Designing a Minibinder for Dihydrofolate Reductase

The starting design is an 83-residue minibinder that lays its fourth helix against dihydrofolate reductase from Hyphomicrobiales.

Target sequence: MLISLIVAHSANRAIGINGQLPWHIPDDLKYFKAITTGKPIIMGRKTFESIGKPLPERLNIVITTNVDLTIENCLVVNNLETAILEAQNFYKTKGTEQKEIFIIGGAQIFKQSMEFVNRIYITEIHAEYAGDVFFEELRSDDWVEVSRDIHNSENDIIPFSFVLYEKK

Starting binder sequence: MKINLTAEQVAKKIEEIKKAYPNDKEKQAELTLYLGANNPLLTKAEKKDLFQRALDIAEVAPDAEGVYIYAHQQVKPYDKLLQ

A model of the two together, with the target as the first chain:
Amino acid sequence: MLISLIVAHSANRAIGINGQLPWHIPDDLKYFKAITTGKPIIMGRKTFESIGKPLPERLNIVITTNVDLTIENCLVVNNLETAILEAQNFYKTKGTEQKEIFIIGGAQIFKQSMEFVNRIYITEIHAEYAGDVFFEELRSDDWVEVSRDIHNSENDIIPFSFVLYEKK
Amino acid sequence: MKINLTAEQVAKKIEEIKKAYPNDKEKQAELTLYLGANNPLLTKAEKKDLFQRALDIAEVAPDAEGVYIYAHQQVKPYDKLLQ
Repeated sequence: MLISLIVAHSANRAIGINGQLPWHIPDDLKYFKAITTGKPIIMGRKTFESIGKPLPERLNIVITTNVDLTIENCLVVNNLETAILEAQNFYKTKGTEQKEIFIIGGAQIFKQSMEFVNRIYITEIHAEYAGDVFFEELRSDDWVEVSRDIHNSENDIIPFSFVLYEKK
Repeated sequence: MKINLTAEQVAKKIEEIKKAYPNDKEKQAELTLYLGANNPLLTKAEKKDLFQRALDIAEVAPDAEGVYIYAHQQVKPYDKLLQ
């Protein structure tokens, strides 16, 4: 079972401002869809609201302390540990070799999940953006970069890289 | 890359996009969004209208998830009740 985290952050490590992505990078949103489709996604309520609807072809798990909240086509739970258990249950009827679940945000959920995460998919955006939520630096003692796909084409208005980290 | 088009020129460009990509709703939505996002000649209200139009197209286009997510963030206020 792989517990993965997927995040895009700016050069100054911003991940959001006022519930929005500070940038528009269509290829990153397509990458996010490609990586997560068919797999459980775990998010906080603020992240669900910023997305606006349950994402198709994925088990959408939303964490909230509001015990009475229900969301159509989502599984609502009240803590991260339960979210991970429900994501694992998704795979109990699947005959797949690779079982991967995704933590997709926001900042508080990312912080809570770090002790469980084995793999981090980072989109590094090579520009500074104003932000009000940030992704913490990864300790090099704990994480190793295993691949880097650099996108610095002259046709792109914002250079970025897709980077994969695995836990040491 | 900034786009320096007036609101009138943007309206004309949108019609050209529809004619160029009549069966590609994802492309129509993405290009409509792009005209608003990178255009300093548009007012805030004009940009929001373009984001809403892109959102409406993306809502009925199953392959336009990224456009939906971005446009939704631009037109919906941050929902503090869900914090």

Along that helix, the binder's E65 forms a salt bridge with target R58 and rests against target K33 and L55. Binder Y68 leans on target K53, while H72 hydrogen-bonds to the backbone of target S50 and touches I51 and G52. Binder Q73 hydrogen-bonds with target Q20 and L21, and Y78 covers target N18 and G19. Binder Y70, joined by L33 from the second helix, meets target H24.

All structures here are models, and every effect on binding comes from a computed interface score rather than an experiment. Mutations always refer to the binder, and each design is built on and compared with the best so far, called the template.

What does M1G/Y70W do to the starting design? The score is about level, so the template stays. Binder M1, in a loop, only grazes target N155, and glycine makes no lasting contact. W70 meets target H24 just as tyrosine does, so the larger ring finds no new partner.

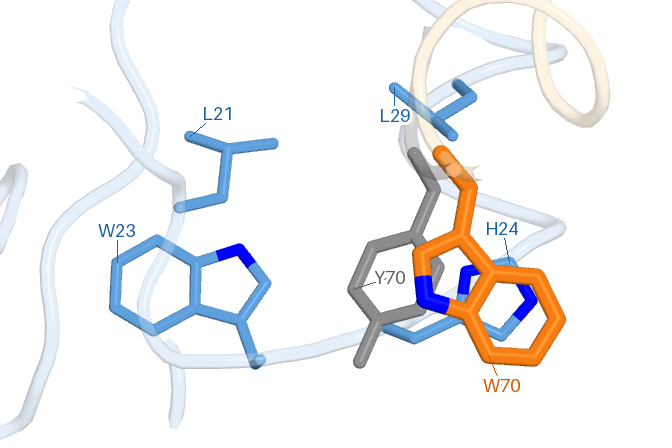
Y70W near target W23, H24 and L29, with the old side chain gray, the new one orange and target residues blue. The close-ups each come from a single predicted structure, whose polar contacts are dashed; the description keeps to bonds found in a majority of the models.

How does Y70F/Y78W compare? Predicted affinity is essentially unchanged, and neither mutation is kept. Binder F70 still touches target H24, suggesting that this contact needs no hydroxyl. W78 reaches beyond target N18 and G19 to K46 and S50, but the wider coverage brings no evident gain.

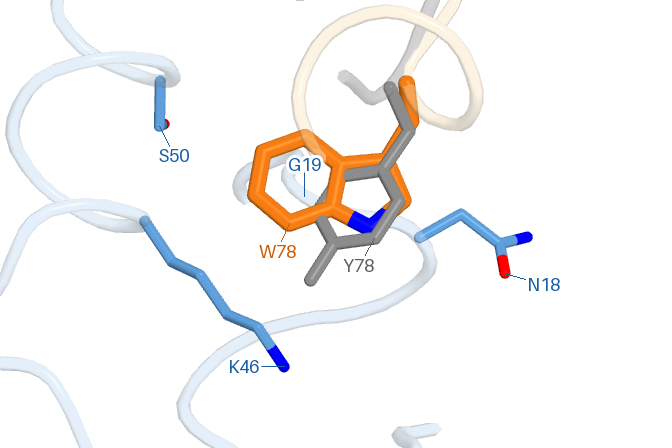
Y78W beside target N18, G19, K46 and S50.

What happens with G66Y/H72Y, both in the fourth helix? Predicted affinity rises, and this design becomes the template. Binder G66 hardly reaches target L29, whereas tyrosine lies against P26, L29 and K30 on a target helix, plausibly covering nonpolar surface that glycine leaves bare. Y72 gives up the histidine's hydrogen bond but rests on target S50, I51 and G52.

Elsewhere, the backbone of binder P62 gains a hydrogen bond to target K33, binder Y68 gains one to the target's I51 backbone, and binder I69 meets target L29. Neither mutation can take the credit alone.

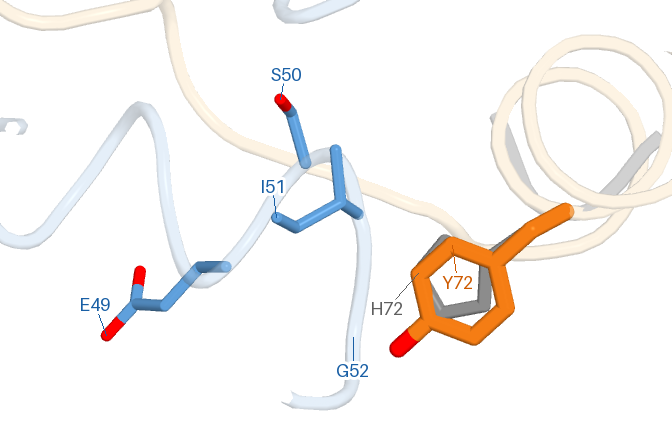
H72Y beside target E49, S50, I51 and G52.

Where does Y72F/K80L leave the new template? Ahead, as this design is inferior by the score. Binder F72 keeps the tyrosine's neighbors, and position 80, further along the helix, has no lasting target contact either way. Binder Y68 loses its hydrogen bond, while binder E26 gains a salt bridge to target K30 and Q73 bonds to the target's S50 backbone. These mixed changes leave the cause unclear.

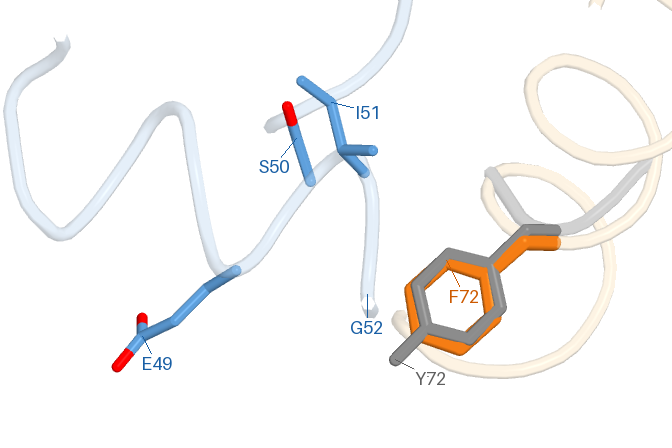
Y72F beside target S50, I51 and G52.

What follows from E65Y/Q74Y? Predicted affinity falls sharply, and the model cannot place the binder reliably. Binder Q74 only brushes target Q20, but E65 pairs with target R58. Tyrosine has no negative charge to offer that arginine, a likely cost, though the added bulk at 74 could also matter.

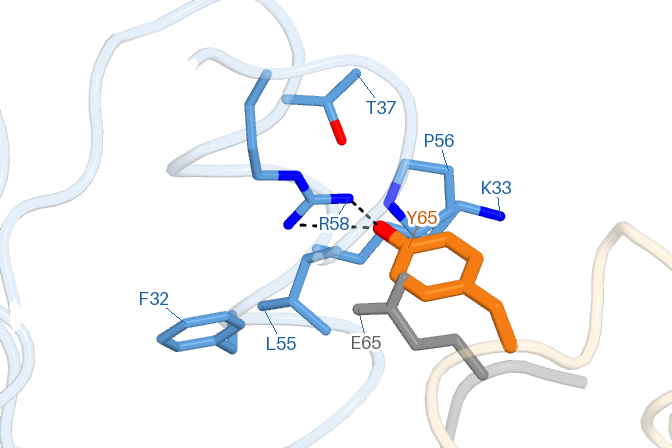
E65Y near target K33, L55 and R58.

How does E59A/Y66M fare? It is far inferior by the score, with no dependable binding arrangement. Binder E59, in the third helix, has only a glancing contact with target K53. Flexible methionine may cover target P26, L29 and K30 less well than the flat ring of Y66, but the removal of an acid could contribute too.

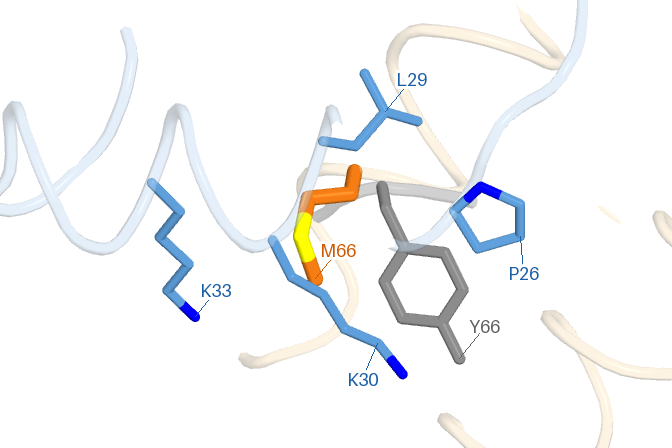
Y66M near target P26, L29 and K30.

What about Q73L/D79W in the fourth helix? Predicted affinity drops steeply, and the binder's placement becomes uncertain. Leucine cannot reproduce the side-chain hydrogen bond from binder Q73 to the backbone of L21 in a target loop, which may leave a polar group unpaired. D79 has no lasting target contact, and the effect of tryptophan there cannot be separated out.

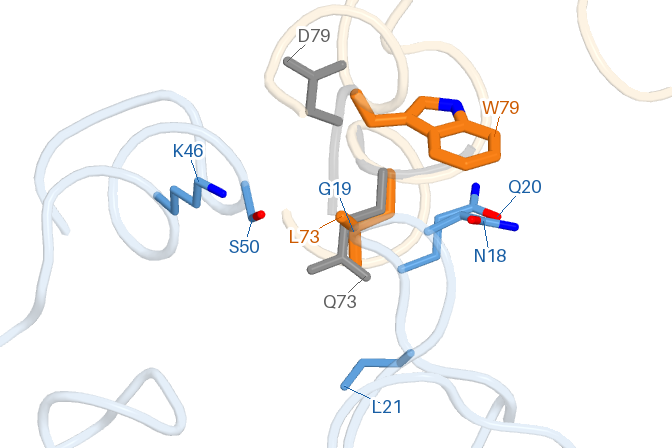
Q73L/D79W near target G19, Q20, L21 and K46.

Which way does Y66D/Y78K move the prediction? Far downward, leaving no trustworthy model of the complex. Binder Y78 by now only skims target N18 and G19, so suspicion rests more on position 66. Aspartate might seem to suit target K30, but it is short, charged and poorly suited to covering P26 and L29.

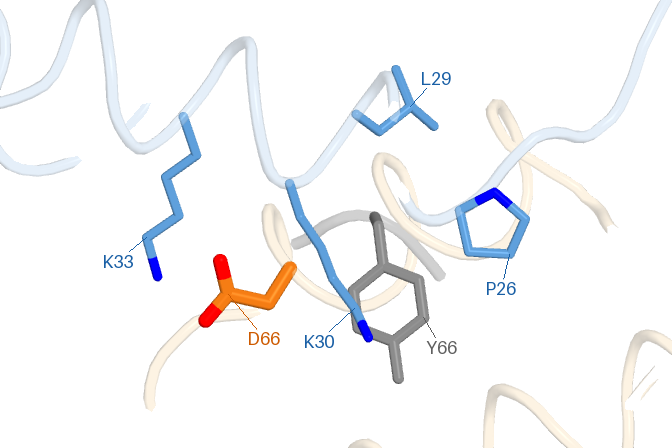
Y66D laid onto the earlier design's pose, near target P26, L29 and K30.

What is the effect of Y68F/Q73K? The design is greatly inferior by the score and finds no convincing position on the target. Phenylalanine removes the hydroxyl available for binder Y68's bond to the target's I51 backbone. Lysine replaces the neutral amide of Q73 with a longer, charged group beside target Q20 and L21. This design alone cannot say which matters more.

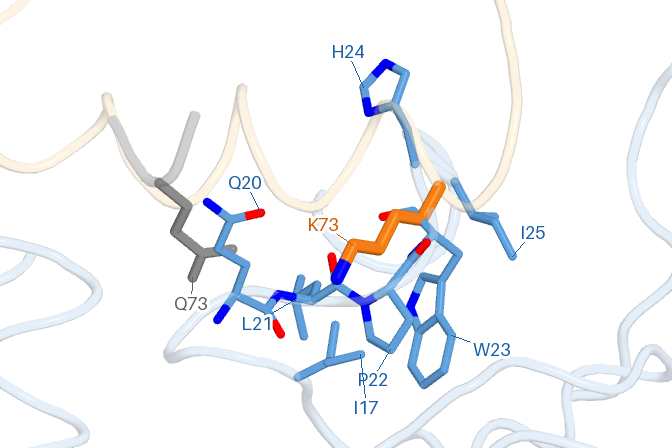
Q73K laid onto the earlier design's pose, near target Q20, L21 and W23.

What comes of E26G/E59G, in the second and third helices? Predicted affinity falls a long way. Binder E26 has no lasting target contact, E59 merely grazes target K53, and neither glycine engages the target. Binder Y68's hydrogen bond disappears, but the contacts hardly explain so large a loss. Glycine may loosen the helices, or the acids may help by attracting the target's lysines from a distance.

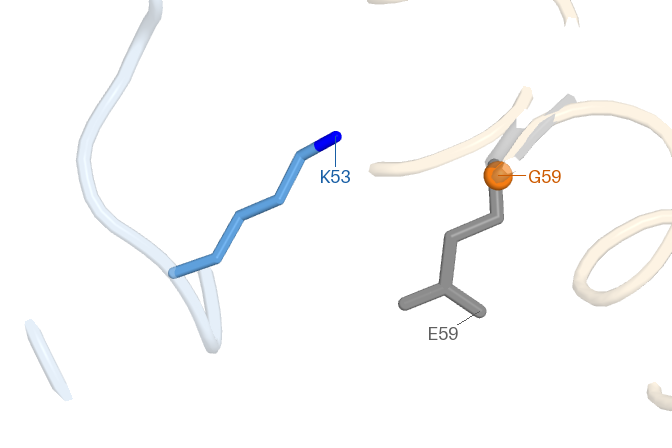
E59G near target K53.

How does the score respond to E26P/Y68L? It rates the design far inferior, and no reliable complex emerges. Leucine lacks the flat ring that binder Y68 lays against target K53, as well as its hydrogen bond. Proline at binder position 26 could also disturb the second helix, although the glutamate it replaces makes no regular contact.

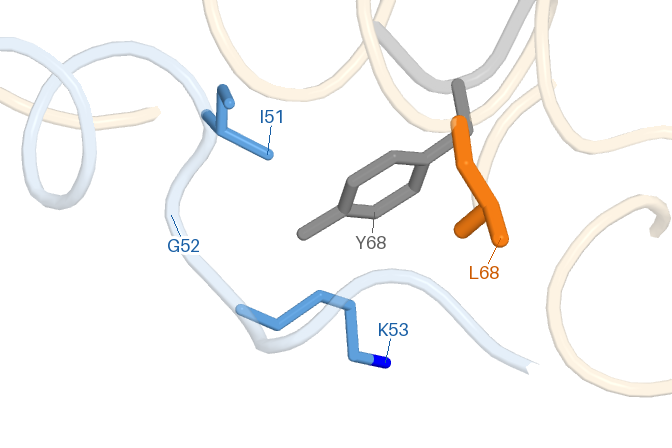
Y68L beside target I51, G52 and K53.

And E65R/L82V? Predicted affinity plunges, and the binder has no well-defined placement. Arginine at binder position 65 turns the attraction to target R58 into likely repulsion, with target K33 also close by. Valine shortens L82, which touches target K46 from the end of the fourth helix.

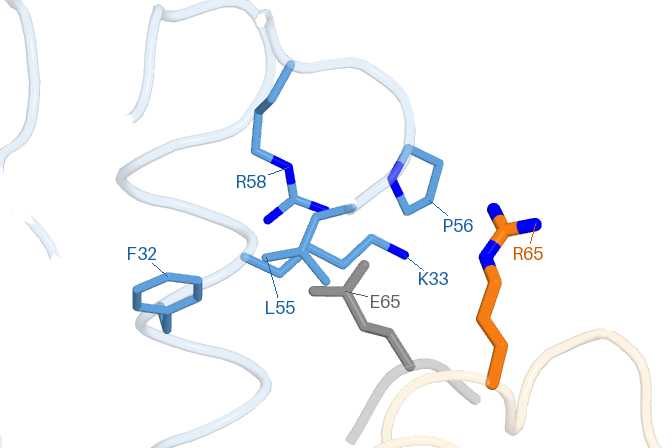
E65R near target K33, L55 and R58.

What does Y72V/L82D bring? A large fall in predicted affinity. Binder V72 retains only target I51 from the tyrosine's patch of S50, I51 and G52, probably because it is too short to span it. D82 scarcely reaches target K46 despite their opposite charges, and binder L33 loses its contact with target H24.

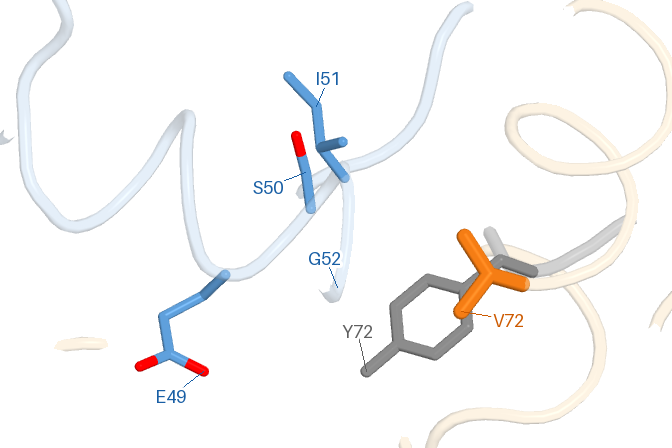
Y72V beside target S50, I51 and G52.

How does Y68F/P77K turn out? It is superior by the score and becomes the template. Binder F68 stays against target K53 without the hydrogen bond to I51. K77 reaches target Q20, which proline does not, and replacing proline may also ease the fourth helix. The binder shifts on the target, and its Q73 gains a hydrogen bond to the target's S50 backbone.

The credit cannot be divided, but the hydroxyl at 68 appears dispensable. That makes Q73K the likelier source of the loss in Y68F/Q73K.

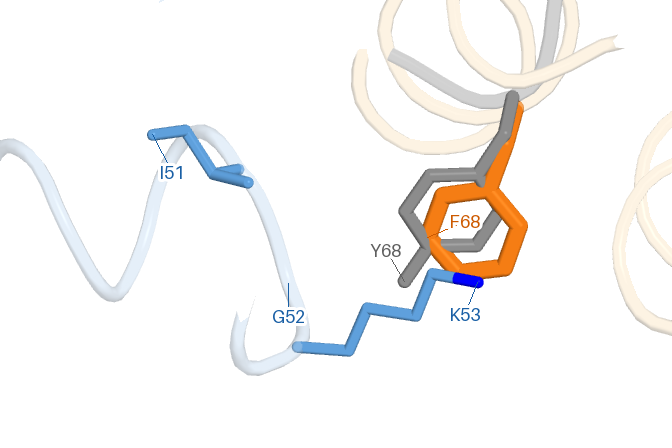
Y68F beside target I51, G52 and K53.

What does E65R/K76A do on this template? Predicted affinity falls heavily, with no credible placement for the binder. The charge facing target R58 is again reversed, and alanine removes the hydrogen bond that binder K76 makes to the target's E49 backbone. Both could contribute.

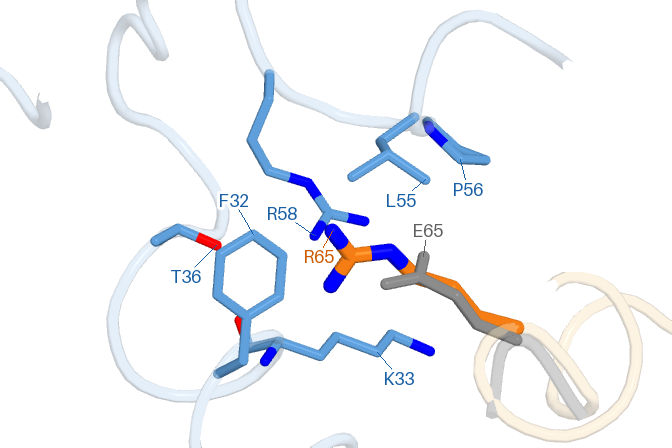
E65R laid onto the earlier design's pose, near target K33, L55 and R58.

Where does P62R/E65Y rank? Far below the template by the score, and the modelled complex is unreliable. Binder P62, in a loop, hydrogen-bonds through its backbone to target K33, and arginine may loosen that loop while bringing like charges together. Tyrosine at 65 again forfeits the salt bridge to target R58, a loss shared by every design mutated there.

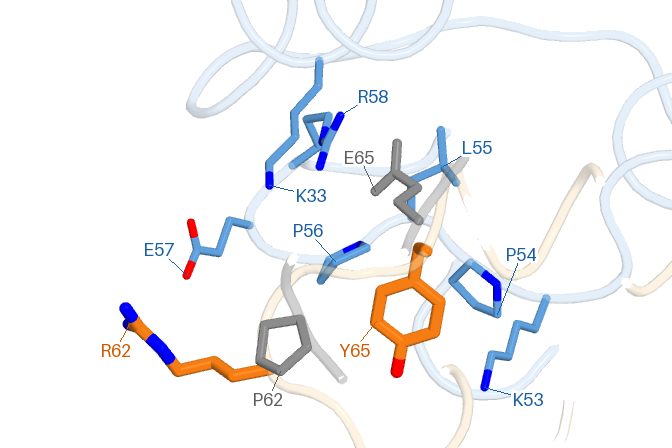
P62R/E65Y near target K33, L55, P56 and R58.

What results from E30K/F68M? Predicted affinity falls, so the template stands. Binder position 30, in the second helix, has no lasting target contact with either residue. M68 leaves target K53 and only brushes L55, suggesting that a ring sits better along the lysine's nonpolar stem. Binder Y34 takes over from L33 at target H24, and binder E59 meets target K53, without making up the difference.

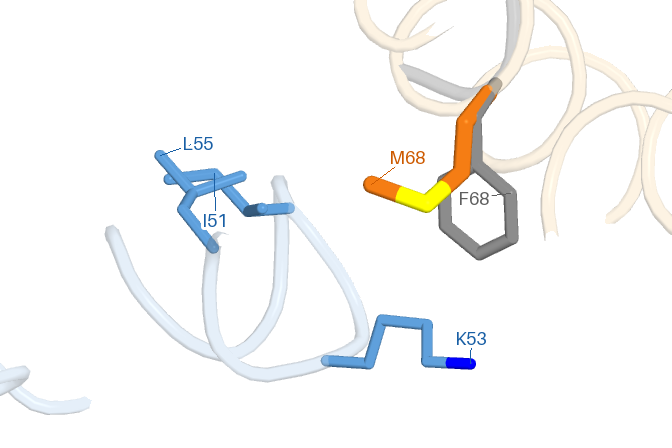
F68M near target I51, K53 and L55.

The best design overall carries G66Y/Y68F/H72Y/P77K. It is far superior to the start by the score, and its interface is modelled with confidence.

Final binder sequence: MKINLTAEQVAKKIEEIKKAYPNDKEKQAELTLYLGANNPLLTKAEKKDLFQRALDIAEVAPDAEYVFIYAYQQVKKYDKLLQ

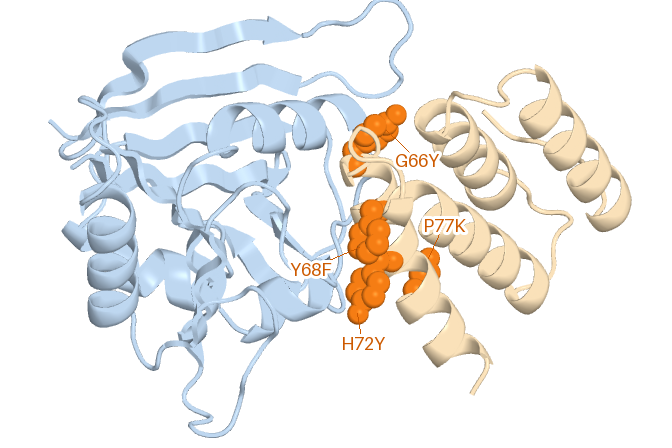
The final complex, with the target pale blue, the binder pale orange and side chains that differ from the start as orange spheres.

For this target, the predictions favor a helix that combines aromatic packing with well-placed polar groups. On the binder, they favor glutamate at 65 facing target R58, tyrosine at 66 over target P26, L29 and K30, an aromatic ring at 68 against target K53, and tyrosine at 72 across target S50, I51 and G52. They also favor glutamine at 73 for the backbone of target L21 and S50, with lysines at 76 and 77 reaching target E49 and Q20. Binder position 70 tolerates all three aromatic residues tried against target H24.

The predictions argue against removing or reversing the charge at binder position 65, giving up the rings at 66, 68 or 72, replacing Q73 with leucine or lysine, and putting glycine or proline into the supporting helices. Because every mutation is tested with a partner, these preferences remain inferences, best supported where several designs agree.